# A helical minibinder against a pyridoxamine 5'-phosphate oxidase domain

The starting design is a 65-residue minibinder that rests three helices against its target, a pyridoxamine 5'-phosphate oxidase N-terminal domain-containing protein from Sporomusaceae. Nothing here is measured: structures and effects on binding are all model predictions.

Target: MTNETQCTKSLITINSEIKDVILASPFIALASVSETGQPHLIVVGKVKEIRDDSHLVFGVYKMDVTRQNLSQTGDLQVVAVSGKVGYRFTGKAVVQDSELVFSIHQVDTLL

Starting binder: DEELRYMAYYMLKSMVQTLGEPRVEKVLNGFIEEQPEMGRILKREIEKVAKELGVKIKLRPPKNQ

The two are predicted to dock like this:
Amino acid sequence: MTNETQCTKSLITINSEIKDVILASPFIALASVSETGQPHLIVVGKVKEIRDDSHLVFGVYKMDVTRQNLSQTGDLQVVAVSGKVGYRFTGKAVVQDSELVFSIHQVDTLL
Amino acid sequence: DEELRYMAYYMLKSMVQTLGEPRVEKVLNGFIEEQPEMGRILKREIEKVAKELGVKIKLRPPKNQ
């Protein structure tokens, strides 16, 4: 079961069940943290793209504080929900060319 | 709306676990101030879930802007 996309061991490749929840989620929560540990929460609509089954791509509209936090720490948590099923994703994100690109390092099922 | 309730539940539970209760109120009020439209959608469900979980928070009303 070799991952031919050559993702590093630090990346998680998500399955179709998880992708379906992300795509169905009416809102997606993004939590970032500053270099001093100050957390910041925003909620966005649909994910722009699930790239290579290991990255979530978002637009960057009105994300000034989130962008600043990501430039400092790169840390992001993402929450998506469909019905009673929820996932929390932990990982690193960067803002590139008007896109927020989030690399998935950990997935937790929310209960 | 059931999905809004679960989103509020998972957001609040995750924040309490990672931040501790004292910081959750500040983070949520910052969210509501920055995103008043999303605050109008989620505030009531967040308040309901906070009561159910015993999390003490006082959320400000979203602006009509």

Helix 1 crosses the target's sheet, from F27 and V81 to P39. Helix 2 lies along the target's P39–V43 strand, and helix 3 covers its F27 and V43. Edits always refer to the binder, and each variant is compared with the baseline, the best design so far.

## Helix 1 and the target's G83–K84 loop

Y6R+Y10F replaces two tyrosines. Y6 leans on the target's K84, while Y10 covers V81, G86 and L110 and hydrogen-bonds to the K84 backbone. The prediction is a worse binder. R6 bonds to the G83 backbone and F10 reaches L111, but the bond to K84 is gone. Arginine also puts a positive charge beside that lysine, which may be unfavorable.

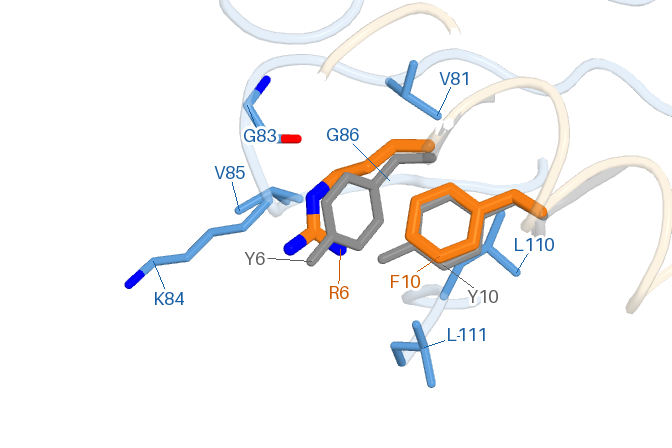
Y6R+Y10F near the target's V81, G83, K84 and L110, with old side chains gray, new ones orange and target residues blue. These views use one predicted model apiece and draw its polar contacts as dashes; the text goes by what most predictions agree on, which may be fewer bonds.

In E3D+Y9R, the outgoing E3 touches the target's P26 and G83, bonding to the G83 backbone, and Y9 bonds to the L111 backbone. Carrying these edits, the binder is predicted to be about as strong as the baseline. D3 keeps its hydrogen bond, while R9 finds no lasting partner, suggesting that the tyrosine's bond is dispensable.

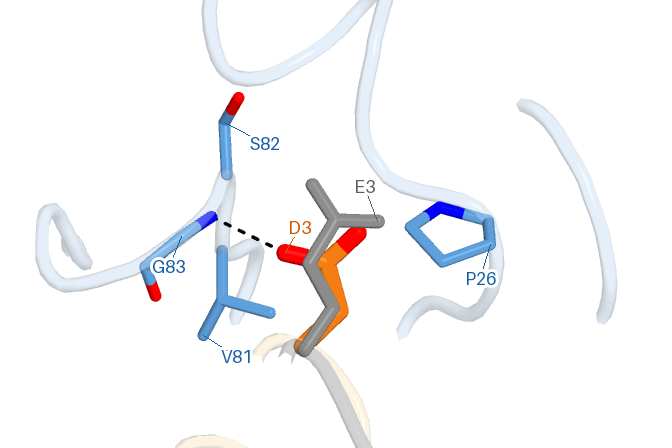
E3D beside the target's P26 and G83.

## The loop after helix 2

K26M+Q35I changes K26, which grazes the target's Q38, and Q35, which lies against I42 and bonds to the V43 backbone. This variant is predicted to bind far more weakly. Its position on the target is too uncertain for contacts to be read. Isoleucine's side chain cannot make glutamine's hydrogen bond, a plausible cause, though the edits are not separated.

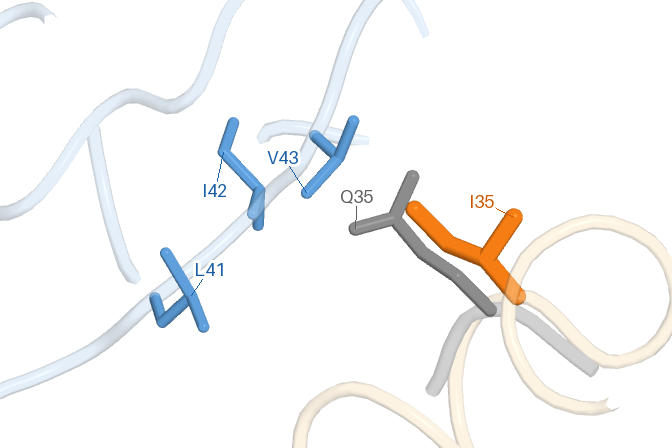
Q35I by the target's L41, I42 and V43, with the variant laid onto the earlier design's pose.

## Helix 1 over the target's V81

Y6N+Y10F again replaces the tyrosines that meet the target's K84 and, in Y10's case, V81, G86 and L110. The pair is expected to leave the binder holding the target far more tightly, and it becomes the baseline. N6 nestles against G83 and bonds to its backbone. F10 adds contacts with V85 and L111, and the binder's M7 reaches I28 and A29.

Only position 6 distinguishes this variant from Y6R+Y10F, so asparagine is favored over arginine alongside F10. Its short, neutral side chain may let the helix settle closer.

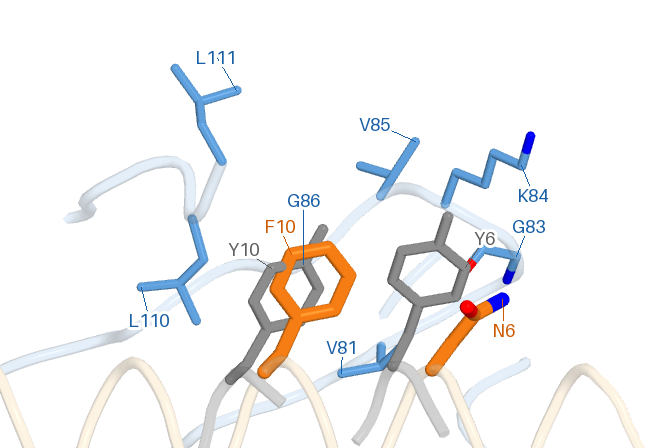
Y6N+Y10F against the target's V81, G83–G86, L110 and L111.

N6Q+I41F lengthens the side chain bonded to the target's G83 and enlarges I41, which touches F27 from helix 3. With these edits, the binder is predicted to bind much less strongly. Q6 loses the hydrogen bond and only skims its surroundings, while F41 still meets F27. The binder's M7 and F10 also shed contacts. Glutamine's amide may overshoot G83, although the bulk of F41 could contribute.

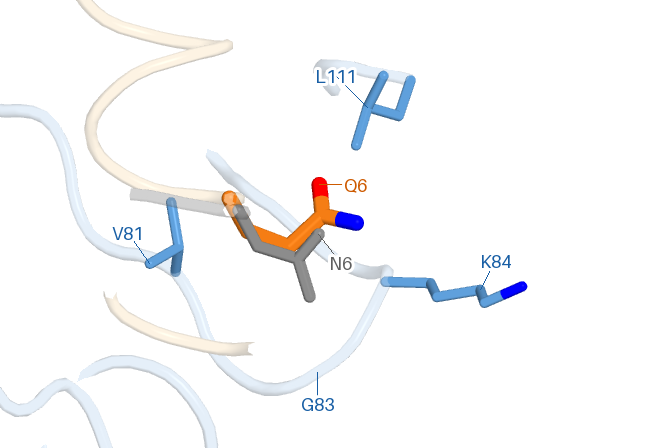
N6Q near the target's V81, G83, K84 and L111.

M7F+E34D alters M7, seated among the target's F27, I28, A29 and V81, and E34, which hydrogen-bonds to H40. The computed result is a better binder, and both edits join the baseline. F7 keeps methionine's partners and adds V43, while the binder's M11 shifts from V43 to L41. D34 loses the bond to H40. A ring that fills the hydrophobic hollow more fully is the likelier explanation, though neither edit is tested alone.

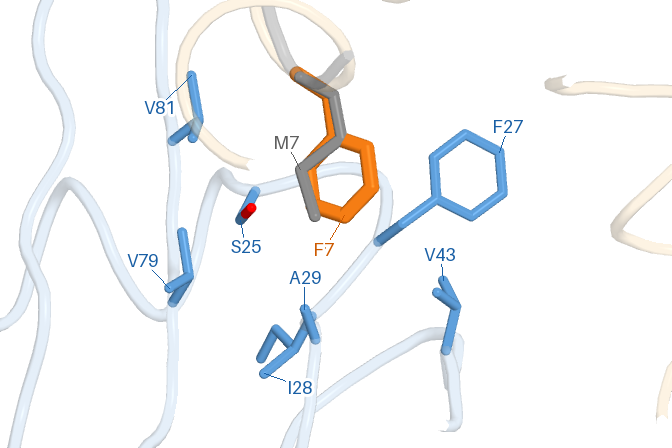
M7F among the target's F27, I28, A29, V43 and V81.

## The target's P39–V43 strand

L19F+F31M enlarges L19, which sits on the target's P39, and removes the ring of F31, which covers L41 and V43. With this pair, predicted strength is about that of the baseline. F19 additionally reaches the target's A31, and M31 retains both partners. Each site seems content with a different large hydrophobic residue.

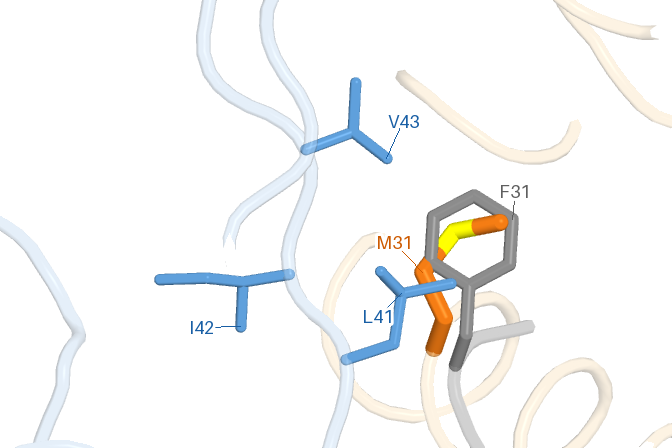
F31M over the target's L41, I42 and V43.

V27I+F31M combines the same replacement over the target's L41 and V43 with an edit to V27, another neighbor of P39. This variant is modelled as binding more weakly. I27 extends to L41, but M31 loses V43, and the binder's F10 and M11 also give up contacts. Since the previous variant tolerates M31, the extra bulk of isoleucine may be nudging the helices out of place.

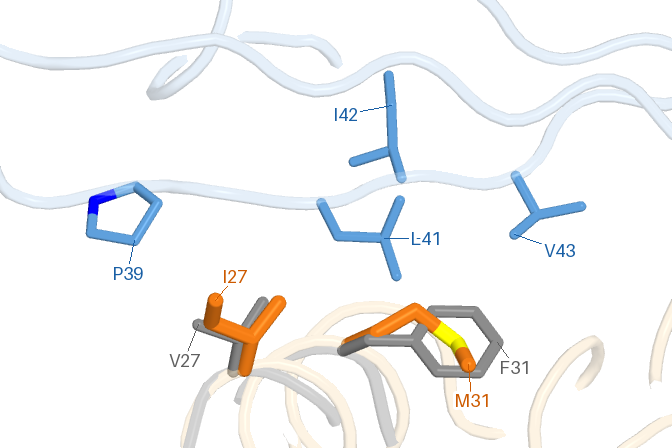
V27I+F31M along the target's P39, L41, I42 and V43.

## The G83–G86 patch and the strand edge

F10M+Q35H replaces F10, spread over the target's V81, K84–G86 and L110, and Q35, with its bond to the V43 backbone. The edits are expected to loosen binding greatly. M10 touches the same residues as the ring did, whereas H35 stays against I42 but loses the hydrogen bond. That loss is the clearer suspect, although methionine may also fill its site less well.

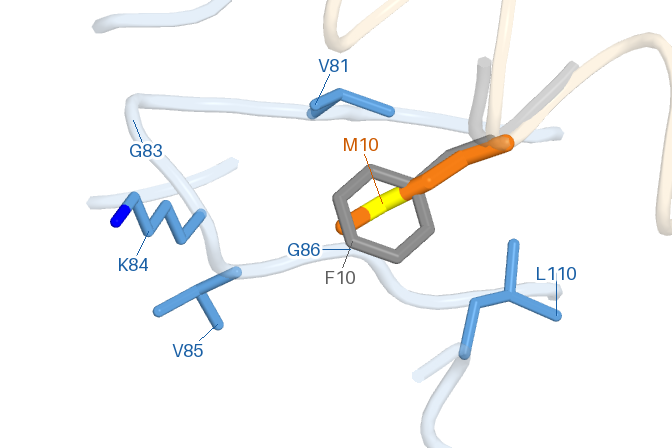
F10M over the target's V81, K84–G86 and L110.

N6Y+F10Y restores the original tyrosines in place of N6, bonded to the target's G83, and F10, on the patch beside it. So edited, the binder is predicted to bind about as strongly as the baseline. Y6 rests on G83 and K84, and Y10 regains its bond to the K84 backbone, perhaps offsetting the one lost at G83. The large earlier advantage of N6 with F10 thus appears to depend on context, fading once F7 and D34 are present.

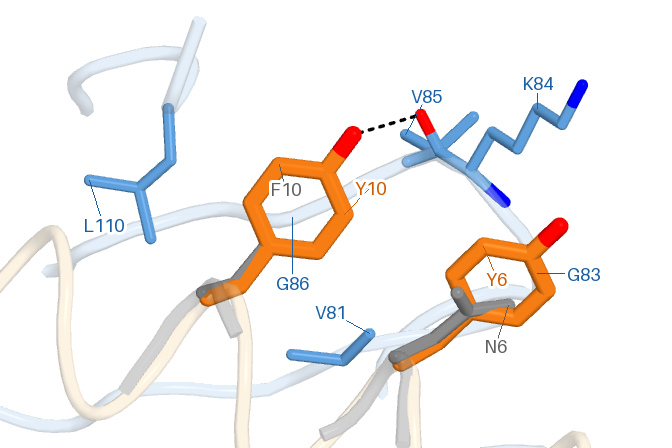
N6Y+F10Y beside the target's V81, G83–G86 and L110.

## Helix 2 and its neighbors

F31M+D34E changes the ring over the target's L41 and V43 and lengthens D34, which only brushes H40 and I42. The prediction is a neutral change. M31 keeps both contacts and E34 recovers the bond to H40. That bond seems to matter little, which fits the view that M7F supplies the gain in M7F+E34D.

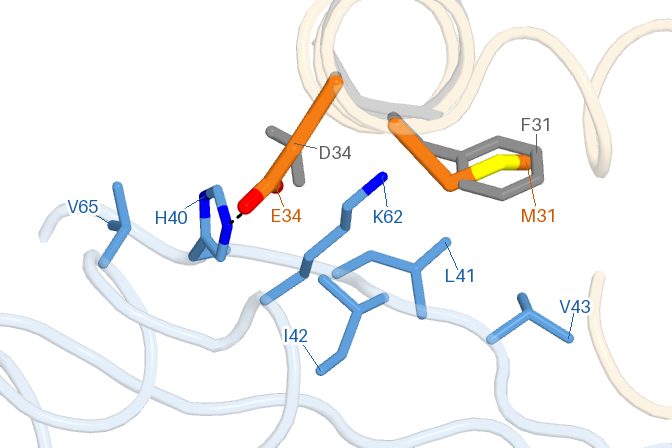
F31M+D34E along the target's H40–V43.

L4I+L19F edits two leucines near opposite ends of helix 1, L4 on the target's F27 and L19 on P39. Carrying both, the binder is expected to match the baseline. I4 largely withdraws from F27, while F19 again reaches A31 and the binder's T18 bonds to Q77. These peripheral gains and losses may be small, or may cancel.

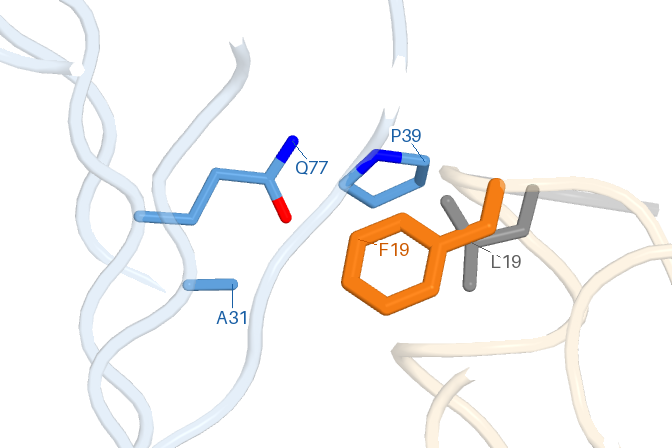
L19F near the target's A31, P39 and Q77.

F31M+K48E pairs the edit over the target's L41 and V43 with a charge reversal at K48, a helix 3 residue without a regular target partner. Computed binding is about as strong as before. E48 also stays clear of the target, making this the cleanest indication that methionine, which again touches L41 and V43, can stand in for F31.

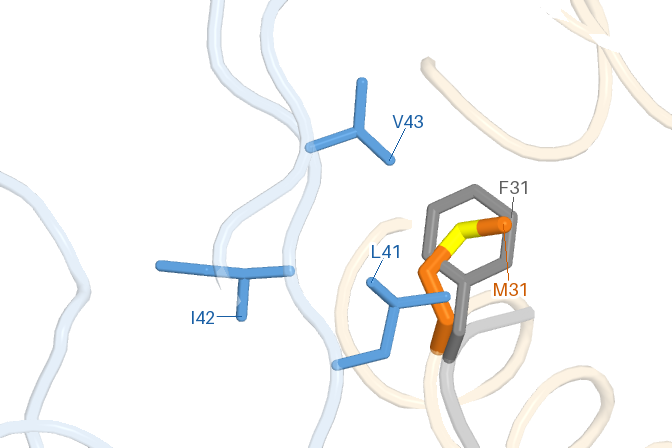
F31M against the target's L41, I42 and V43.

## Around the target's F27 and V43

D34L+M38V removes the charge of D34, loosely placed by the target's H40 and I42, and shortens M38, which spans F27 and V43. The pair is predicted to leave binding about as tight. L34 remains marginal, and V38 keeps both partners, while the binder's L42 moves from V43 to F27. A smaller hydrophobic residue apparently suffices at position 38.

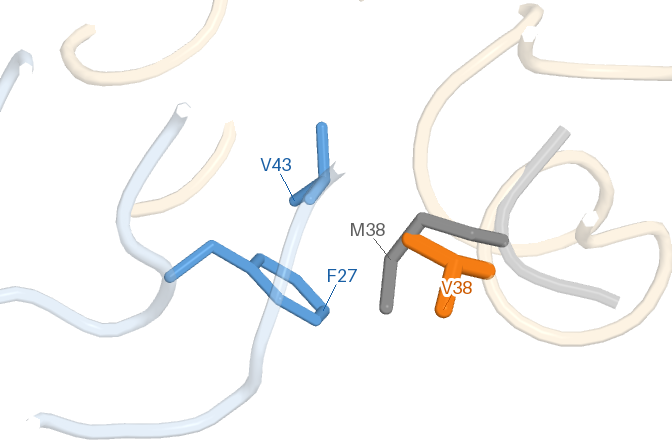
M38V beside the target's F27 and V43.

K26T+Q35N shortens both K26, at the fringe of the target's Q38, and Q35, which meets I42 and the V43 backbone. With these edits, the binder is expected to bind far less strongly. Neither new residue holds a contact, and helix 3 loses its hold on V43 and part of its contact with F27. Asparagine keeps the amide but is probably too short to deliver it to the strand.

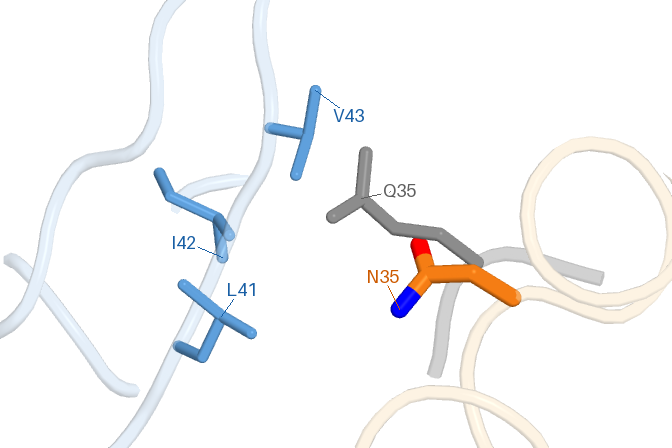
Q35N near the target's L41, I42 and V43.

F7Y+L42A adds a hydroxyl to F7, lodged among the target's F27, I28, A29, V43 and V81, and trims the binder's L42, which touches V43. The prediction is a far worse binder. Y7 bonds to the backbone of F27, A29 and V79 but no longer rests against I28, A29 or V43, and A42 falls out of contact. The new bonds may not repay burying a polar group, and the lost leucine could be equally responsible.

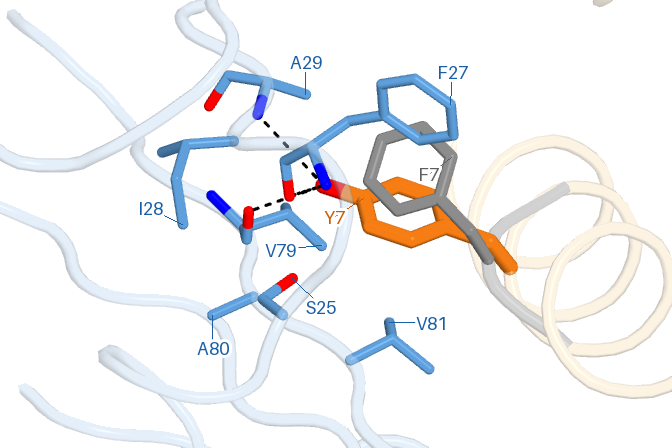
F7Y among the target's F27, I28, A29, V79 and V81.

## What the target wants

The best design carries Y6N+M7F+Y10F+E34D. It has a confidently modelled interface and is predicted to bind far better than the start.

Final binder: DEELRNFAYFMLKSMVQTLGEPRVEKVLNGFIEDQPEMGRILKREIEKVAKELGVKIKLRPPKNQ

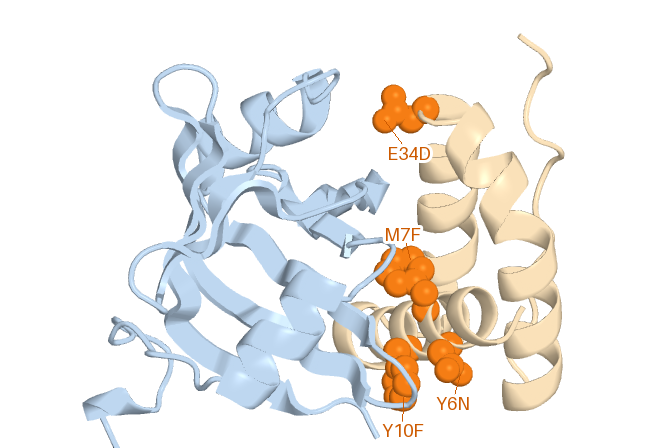
The final complex, with the target pale blue, the binder pale orange and side chains that differ from the start as orange spheres.

The predictions favor a hydrophobic center held by well-placed hydrogen bonds. Binder position 7 suits phenylalanine in the hollow between the target's F27, A29, V43 and V81. Position 10 suits an aromatic ring, with N6/F10 and Y6/Y10 about equal once F7 and D34 are in place. Position 35 appears to need glutamine to reach the target's V43 backbone: every variant replacing it fares far worse, though each carries a second edit.

Binder positions 19, 31 and 38 accept more than one hydrophobic side chain, while 3, 4, 9, 34 and 48 tolerate the changes tried. The predictions argue against arginine at position 6 and, with the blame shared or uncertain, against glutamine at 6, tyrosine at 7, methionine at 10, extra bulk at 27 or 41, and alanine at 42.